# Designing a nanobody against a DUF1311 domain-containing protein

The target is a DUF1311 domain-containing protein from Silanimonas sp., possibly one domain of it.

Target sequence: MVRILVPLLLCAAFAPGSTSASDRQFTSCMHRAGGITLEMLNCIGQAQERAEARLATTLSKAIGSLSPSRHDSLGDAQRAWLAYRRAHCGFLADPEGGTSASLVSADCWLSLTQERVAFLDTLVDHSTVLLR

Starting nanobody, numbered sequentially like the target: QVQLVESGGGLVQAGGSLRLSCAASGRTSNIRYMGWFRQAPGKERDIVAAIMRGPPVTYYADSVKGRFTISRDNAKNTVYLQMNSLKPEDTAVYYCNALVRPSGSDDQYDSWGQGTQVTVSS

Predicted structure:
Amino acid sequence: MVRILVPLLLCAAFAPGSTSASDRQFTSCMHRAGGITLEMLNCIGQAQERAEARLATTLSKAIGSLSPSRHDSLGDAQRAWLAYRRAHCGFLADPEGGTSASLVSADCWLSLTQERVAFLDTLVDHSTVLLR
Amino acid sequence: QVQLVESGGGLVQAGGSLRLSCAASGRTSNIRYMGWFRQAPGKERDIVAAIMRGPPVTYYADSVKGRFTISRDNAKNTVYLQMNSLKPEDTAVYYCNALVRPSGSDDQYDSWGQGTQVTVSS
């Protein structure tokens, strides 16, 4: 929810990289959408595709950074999280909601996915000294 | 590269129901959403409903909310439009639509079916 509005209200000074390019791509897409719901859903959908790719990659890296004794527990947590995302974002797709209910649901999917990527990235070993 | 085939249109009395189907074939992994538009005589083609391929997010035009339900079967690359409580105002040619974005491209395009007539009599 706040994430959709934040890119429109803040001039983000991001370092060059795929995350910065993704943010600019999303912001430009939403600007061109001009408040048209279906066009905004398309922009969020494109961002979701990128977030899903990052989710898969980051999960794989996180598993590789953890000792085998922790793999089952992470797998269980990930399966529970996938079920939670579906249920929670489905709940937010309030059929009694106005014209924005679809956007709220789509934003929920995107935000939860990006938050999960960020968490999984904390498990990735960014240093070979720590891999032992 | 994406072909769409609609079925299920016809003639029905007001208050009745119809179920439209649209099967996609070809490079279906490039589909980002599928939906239905309609065009009544003398009118522009208008959105009716859409569903995203990834997250199961749906969109409905205000005029059909509560009466129409869009659903999908991603394994069959098929979307359905269940139309209940039909009114004469729903009379139109209904077109299946898919938004297609080729992998690794910023370009996107709409693919359209041939259309199916829905006629709601008083």
């Amino acid at each position: 929810m706040v994430r959709i509005l934040v890119p429109l209200l803040l001039c983000a000074a991001f370092a060059p990289g795929s995350t910065s390019a993704s943010d600019r791509q999303f912001t430009s897409c939403m600007h061109r959408a001009g408040g048209i719901t279906l066009e905004m859903l398309n922009c969020i959908g494109q961002a979701q595709e990128r977030a899903e790719a990052r989710l898969a990659t980051t999960l794989s890296k996180a598993i590789g950074s953890l000792s085998p004794s922790r793999h089952d527990s992470l797998g269980d947590a990930q399966r529970a999280w996938l079920a939670y995302r579906r249920a929670h974002c489905g709940f937010l797709a309030d059929p009694e909601g106005g014209t924005s209910a679809s956007l709220v649901s789509a934003d929920c999917w995107l935000s939860l996915t990006q938050e999960r990527v960020a968490f999984l990235d904390t498990l990735v070993d960014h240093s070979t000294v720590l891999l032992r | 590269q994406v072909q769409l085939v609609e079925s299920g249109g016809g003639l029905v009395q007001a208050g009745g129901s119809l179920r439209l189907s649209c099967a996609a074939s070809g490079r279906t992994s490039n589909i980002r959403y599928m939906g239905w538009f309609r065009q009544a005589p003398g009118k522009e083609r208008d959105i009716v409903a859409a569903i995203m391929r990834g997250p199961p997010v749906t969109y409905y035009a205000d005029s059909v909310k509560g009466r129409f339900t869009i659903s999908r079967d991603n394994a069959k690359n098929t979307v359905y439009l269940q139309m209940n409580s039909l009114k004469p105002e729903d009379t139109a040619v209904y077109y299946c639509n898919a938004l297609v974005r080729p992998s690794g491209s910023d370009d996107q395009y709409d693919s359209w079916g041939q259309g199916t007539q829905v006629t709601v009599s008083s």

All structures and outcomes here are computed, and none has been confirmed by experiment.

## 1. Gln108Arg

Gln108, in the nanobody's CDR3, hydrogen-bonds to target Asn42. Relative to the parent sequence, the best design at any given point, predicted binding deteriorates. The variant has no reliably modelled placement. Arginine is longer and can only donate side-chain hydrogen bonds, so it may be a poor partner for Asn42.

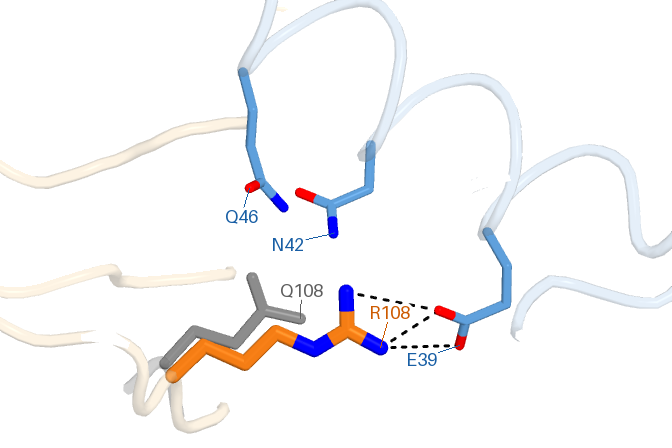
Gln108Arg near target Glu39, Asn42 and Gln46, with the old side chain gray, the new one orange and target residues blue. In every panel, a dashed line is a polar contact in that particular model; only those that persist from model to model count as bonds in the text.

## 2. Arg32Tyr

Arg32 in CDR1 lies against target Glu49 and forms a salt bridge with it. The Arg32Tyr variant's predicted grip is looser than before, and its position on the target is uncertain. Tyrosine carries no positive charge, so losing the salt bridge is the likely cost.

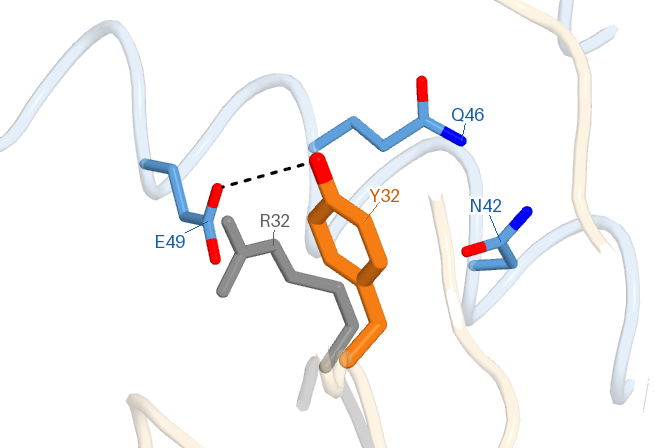
Arg32Tyr beside target Asn42, Gln46 and Glu49.

## 3. Val57Arg + Thr58Asn + Tyr59His

In CDR2, Val57 rests on target Ser102, Ser105 and Ala106, Thr58 bonds through its backbone to Ser102, and Tyr59 covers Thr37 and Leu41. The prediction is that these changes greatly reduce binding. No dependable complex emerges. Arginine may crowd the small target residues, and histidine offers less hydrophobic surface than tyrosine, but the effects cannot be separated.

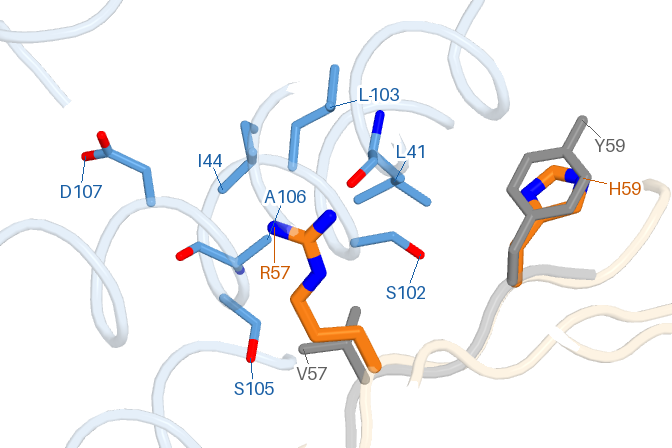
Val57Arg and Tyr59His, overlaid on the parent's pose, near target Leu41, Ser102, Ser105 and Ala106.

## 4. Arg32Ala + Thr58Ile + Arg101His

The nanobody's Arg32 pairs with target Glu49, the Thr58 backbone bonds to Ser102, and Arg101 in CDR3 leans on Gln46. Following these changes, predicted binding is reduced and the docking is unresolved. Removing the charge at position 32 could explain this, as in variant 2, although the other changes may contribute.

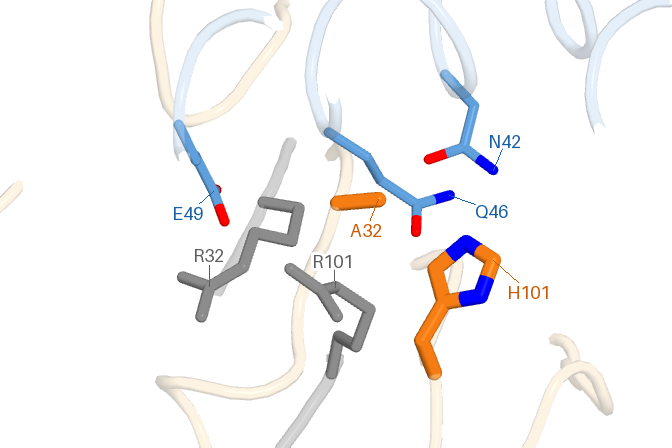
Arg101His and Arg32Ala with target Asn42, Gln46 and Glu49.

## 5. Tyr59Gln + Arg101Pro + Gln108Glu

Tyr59 contacts target Thr37 and Leu41, Arg101 contacts Gln46, and Gln108 hydrogen-bonds to Asn42. With all three replaced, computed binding comes out weaker than for the parent sequence. The new contacts cannot be read with confidence. Losing the aromatic ring or constraining CDR3 with proline could be responsible, and the result says little about glutamate alone.

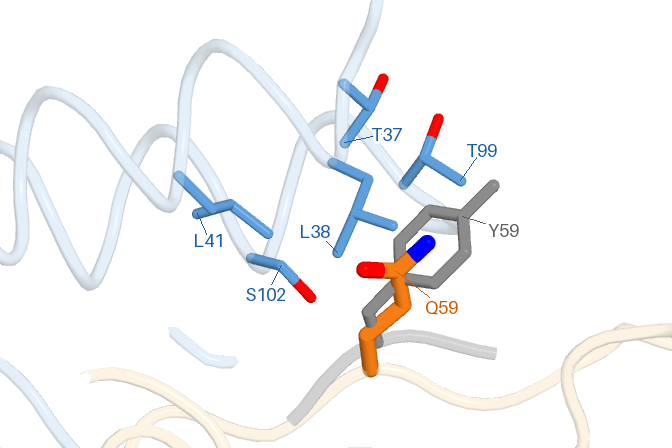
Tyr59Gln among target Thr37, Leu38, Leu41, Thr99 and Ser102.

## 6. Tyr33Phe + Met52Arg + Arg101Val

Tyr33 in CDR1 sits on target Leu38, Met52 in CDR2 grazes Leu41 and Gly45, and Arg101 meets Gln46. Predicted binding deteriorates sharply, with no settled orientation. Placing a charged arginine beside a leucine is one plausible cause, though it is not tested alone. The starting sequence remains the parent.

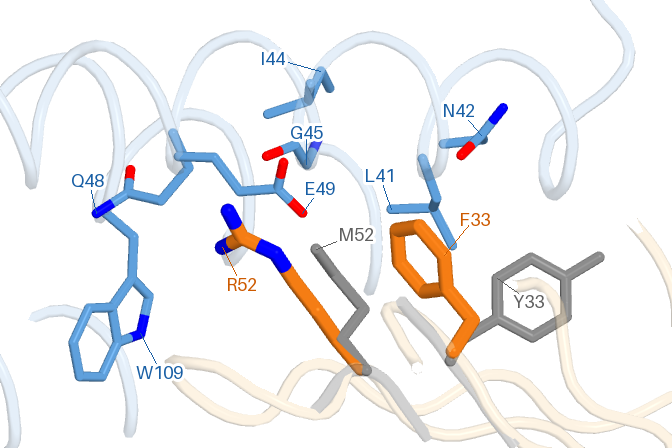
Met52Arg and Tyr33Phe, superimposed on the parent's pose, near target Leu41, Asn42, Gly45 and Gln48.

## 7. Leu99Ser

Leu99 in CDR3 rests against target Asn42. The variant's modelled grip is about as tight as before. Serine only brushes Asn42, while the nanobody's Arg32 gains contact with target Gln46. A large hydrophobic side chain therefore seems dispensable at position 99. With no clear gain, the change is not kept.

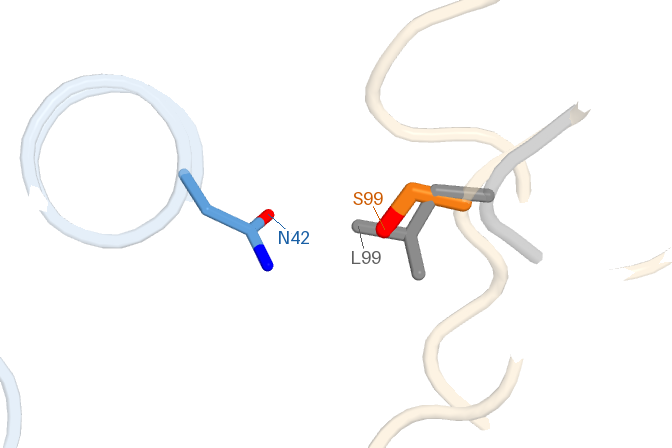
Leu99Ser next to target Asn42.

## 8. Gly54Ala

Gly54 in CDR2 makes no consistent contact with the target. Alanine here is predicted to enhance binding greatly. Its methyl group lightly touches target Gly45 and Gln48, and the neighbouring nanobody residue Pro55 gains contact with target Ala106.

These contacts are modest for so large an effect. Alanine allows fewer backbone conformations than glycine, so it may also steady the loop in a shape that fits the helical surface. This variant becomes the parent sequence.

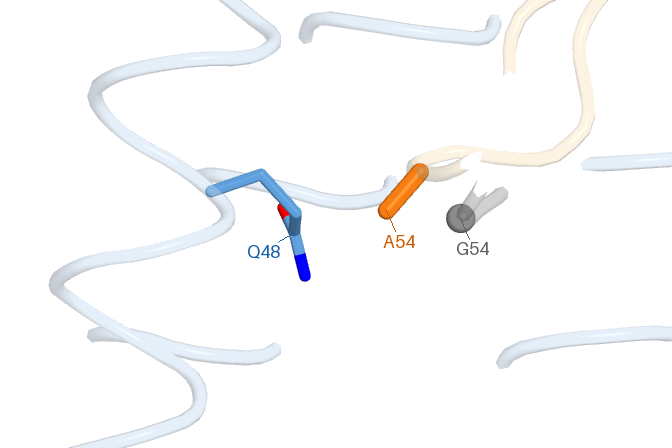
Gly54Ala beside target Gln48.

## 9. Asp110Asn

Asp110 in CDR3 has no regular partner on the target. Following Asp110Asn, predicted binding is essentially unaltered. Asparagine also stays clear of the target, which probably explains why removing the charge matters little. The parent keeps aspartate.

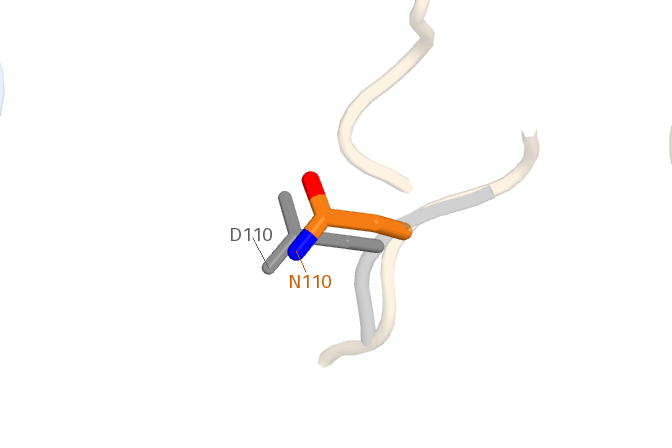
Asp110Asn, with no target residue close enough to be drawn.

## 10. Met52Leu + Pro102Arg + Gln108Glu

In the parent, Met52 lies against target Leu41, Pro102 in CDR3 makes no lasting contact, and Gln108 bonds to Asn42. With these changes, computed binding comes out stronger than for the parent sequence.

Leu52 preserves the contact with Leu41, Arg102 stays off the target, and Glu108 hydrogen-bonds to both Asn42 and Gln46. Elsewhere in the nanobody, Arg32 picks up Gln46 and Tyr33 picks up Asn42, while Arg101 gives up Gln46 and a salt bridge to Glu49 present in the parent. Glutamate is a good acceptor for target amides and may help, but it also appears in the weaker variant 5 and cannot be credited alone. All three changes are carried forward.

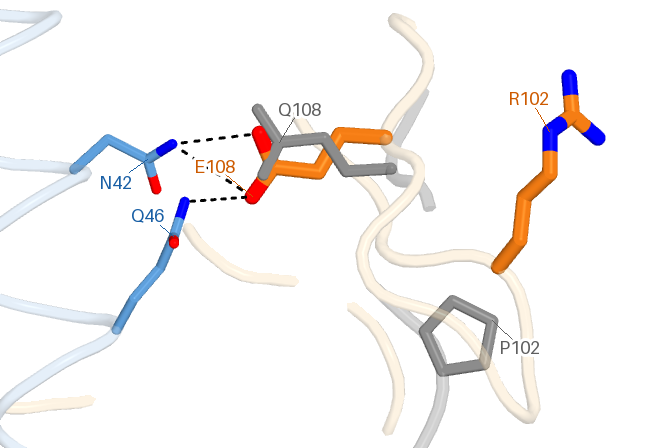
Gln108Glu and Pro102Arg with target Asn42 and Gln46.

## 11. Arg53Phe + Pro55Val + Leu99Val

Arg53 in CDR2 skims target Glu49, Pro55 contacts Gln48, Ala106 and Trp109, and Leu99 meets Asn42. Relative to the parent sequence, predicted binding improves.

Phe53 makes no persistent contact, Val55 retains Gln48 and Trp109, and Val99 only grazes Asn42. The nanobody's Ala50 and Ala54 settle onto target Leu38 and Gly45, respectively. Its Val57 loses Ser102, and its Lys65 loses a hydrogen bond to the backbone of target Gly98. This exchange does not clearly explain the gain, though CDR2 may sit more favorably. The three changes enter the parent sequence.

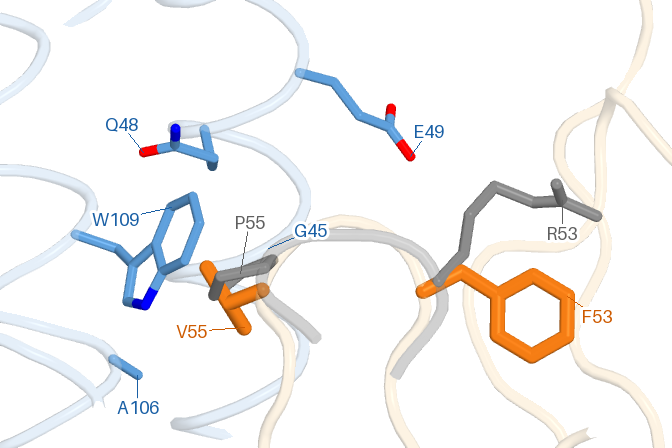
Pro55Val and Arg53Phe near target Gly45, Gln48, Glu49, Ala106 and Trp109.

## 12. Tyr33His + Ala54Met + Tyr59Arg

Tyr33 now contacts target Leu38 and Asn42, Ala54 contacts Gly45 and Gln48, and Tyr59 contacts Thr37 and Thr99. The variant's predicted grip is far looser than before.

His33 retains only Asn42, Arg59 retains only Thr37, and Met54 touches Gly45 and Glu49 in place of Gly45 and Gln48. The lost tyrosine packing probably matters, and methionine may be too large for a site that suits alanine. Their separate costs are unknown.

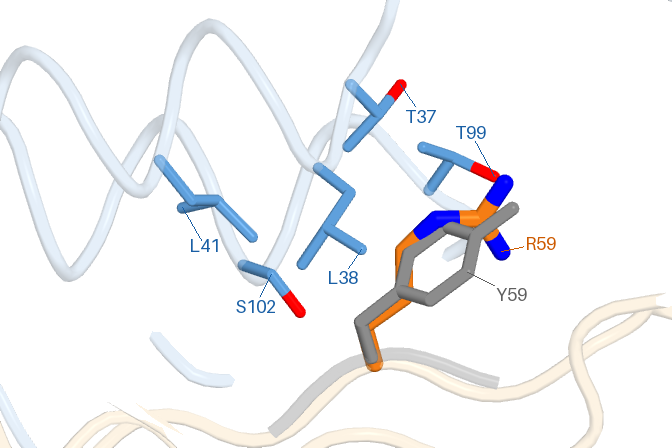
Tyr59Arg among target Thr37, Leu38, Leu41, Thr99 and Ser102.

## 13. Arg32Phe + Pro56Ile + Thr58Tyr

Arg32 touches target Gln46 and pairs with Glu49, Pro56 in CDR2 rests on Trp109, and the Thr58 backbone bonds to Ser102. These changes are predicted to reduce binding greatly, and the variant has no trustworthy placement. Once again, a weaker prediction accompanies loss of the charge at position 32, although the bulkier CDR2 residues may share the blame.

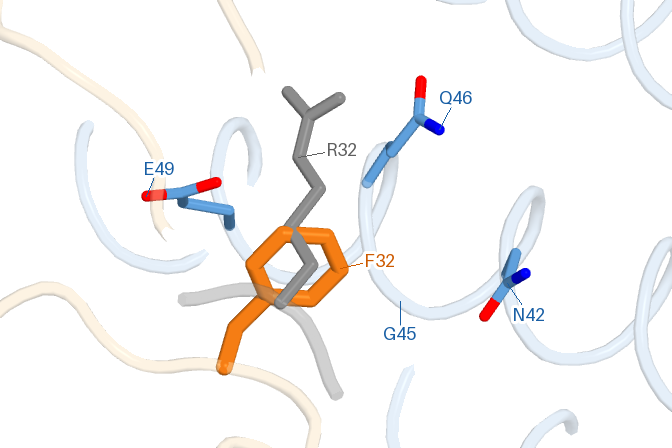
Arg32Phe beside target Asn42, Gly45, Gln46 and Glu49.

## 14. Ala50Met + Asp106Ser + Glu108Thr

Ala50 in CDR2 sits against target Leu38. In CDR3, Asp106 hydrogen-bonds to target Gln25, and Glu108 to Asn42 and Gln46. Following the changes, modelled binding is much reduced and the arrangement of the complex is uncertain. Methionine may crowd Leu38, while the shorter, neutral serine and threonine may fail to reach the target amides.

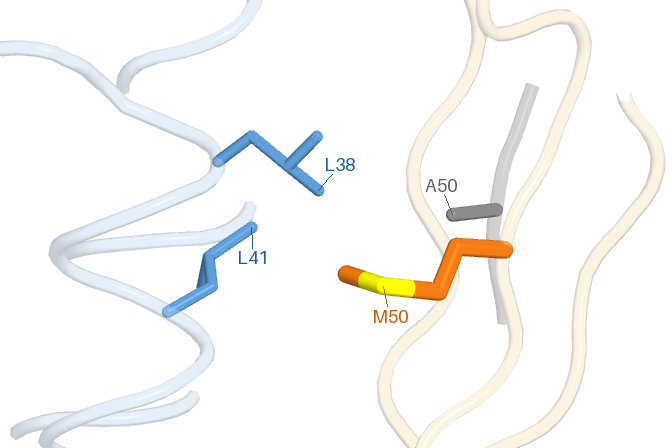
Ala50Met near target Leu38 and Leu41.

## 15. Tyr33Phe + Leu52Gly + Asp106Glu

Tyr33 lies on target Leu38 and Asn42, Leu52 on Leu41, and Asp106 bonds to Gln25. With these changes, predicted binding comes out far weaker than for the parent sequence.

Phe33 shifts from Leu38 to Leu41 while keeping Asn42, Gly52 loses touch with the target, and Glu106 trades Gln25 for a salt bridge with target Arg50. The nanobody also loses the contacts of Ala50 with Leu38, Ala54 with Gly45 and Glu108 with Gln46. Removing leucine may leave a gap that unsettles the surrounding packing, and the new salt bridge does not appear to make up for the losses.

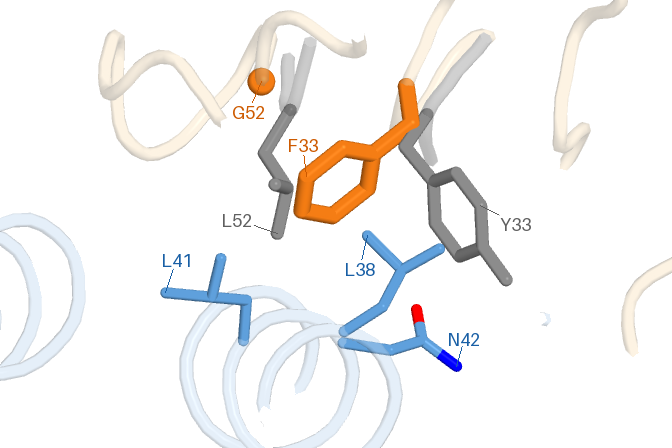
Tyr33Phe and Leu52Gly with target Leu38, Leu41 and Asn42.

## 16. Pro56Arg

Pro56 rests on target Trp109. Relative to the parent sequence, predicted binding is about unchanged. Arginine still contacts Trp109 but brings its positive charge close to target Arg86. The nanobody's Leu52 gains contact with Asn42, and its Val55 with Ile44 and Gly45. Added packing and charge repulsion may roughly cancel. The parent keeps proline.

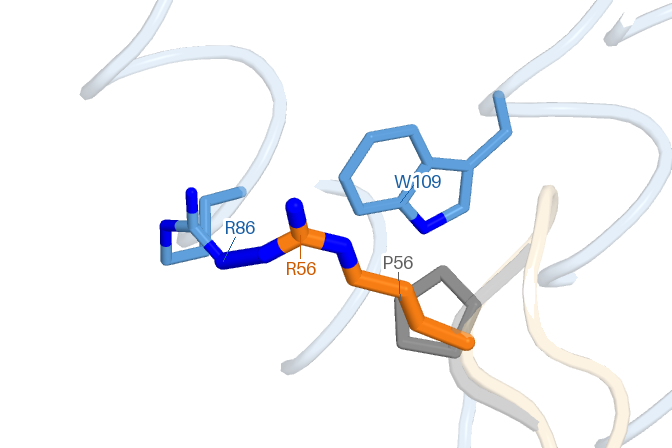
Pro56Arg between target Arg86 and Trp109.

## The resulting design

Variant 11 is the best overall, combining Met52Leu + Arg53Phe + Gly54Ala + Pro55Val + Leu99Val + Pro102Arg + Gln108Glu. Its interface is modelled with confidence, and its predicted binding is far stronger than that of the starting nanobody.

Its sequence: QVQLVESGGGLVQAGGSLRLSCAASGRTSNIRYMGWFRQAPGKERDIVAAILFAVPVTYYADSVKGRFTISRDNAKNTVYLQMNSLKPEDTAVYYCNAVVRRSGSDDEYDSWGQGTQVTVSS

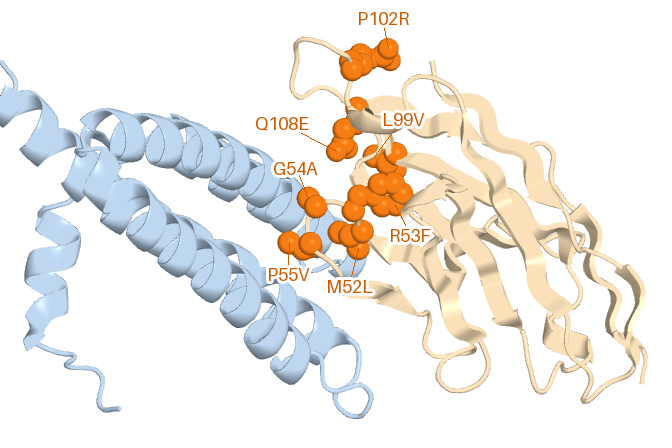
The whole complex, with the target pale blue, the nanobody pale orange and side chains that differ from the start shown as orange spheres.

## What this target wants from a binder

The predictions favor close, largely nonpolar packing against the target's helices. Nanobody Tyr33, framework Ile47 and Ala50 gather around target Leu38, Leu52 covers Leu41, and Tyr59 meets Thr37 and Thr99. Alanine at position 54, facing Gly45 and Gln48, gives the only gain traceable to a single change. Nanobody Val55 and Pro56 cover Trp109, and Val57 lies against Ser105 and Ala106.

Around this packing, the predictions favor a positive charge at nanobody position 32 for target Glu49, and hydrogen-bond acceptors at 106 for Gln25 and at 108 for Asn42 and Gln46. The Thr58 backbone supplies a bond to Ser102. Positions 56, 99 and 110 tolerate the single changes tried there.

The clearest things to avoid are replacing Arg32 with an uncharged residue and placing arginine at 108. On the less certain evidence of combined changes, the predictions also disfavor long side chains at 50, 54 and 57, glycine or arginine at 52, and replacing either Tyr33 or Tyr59.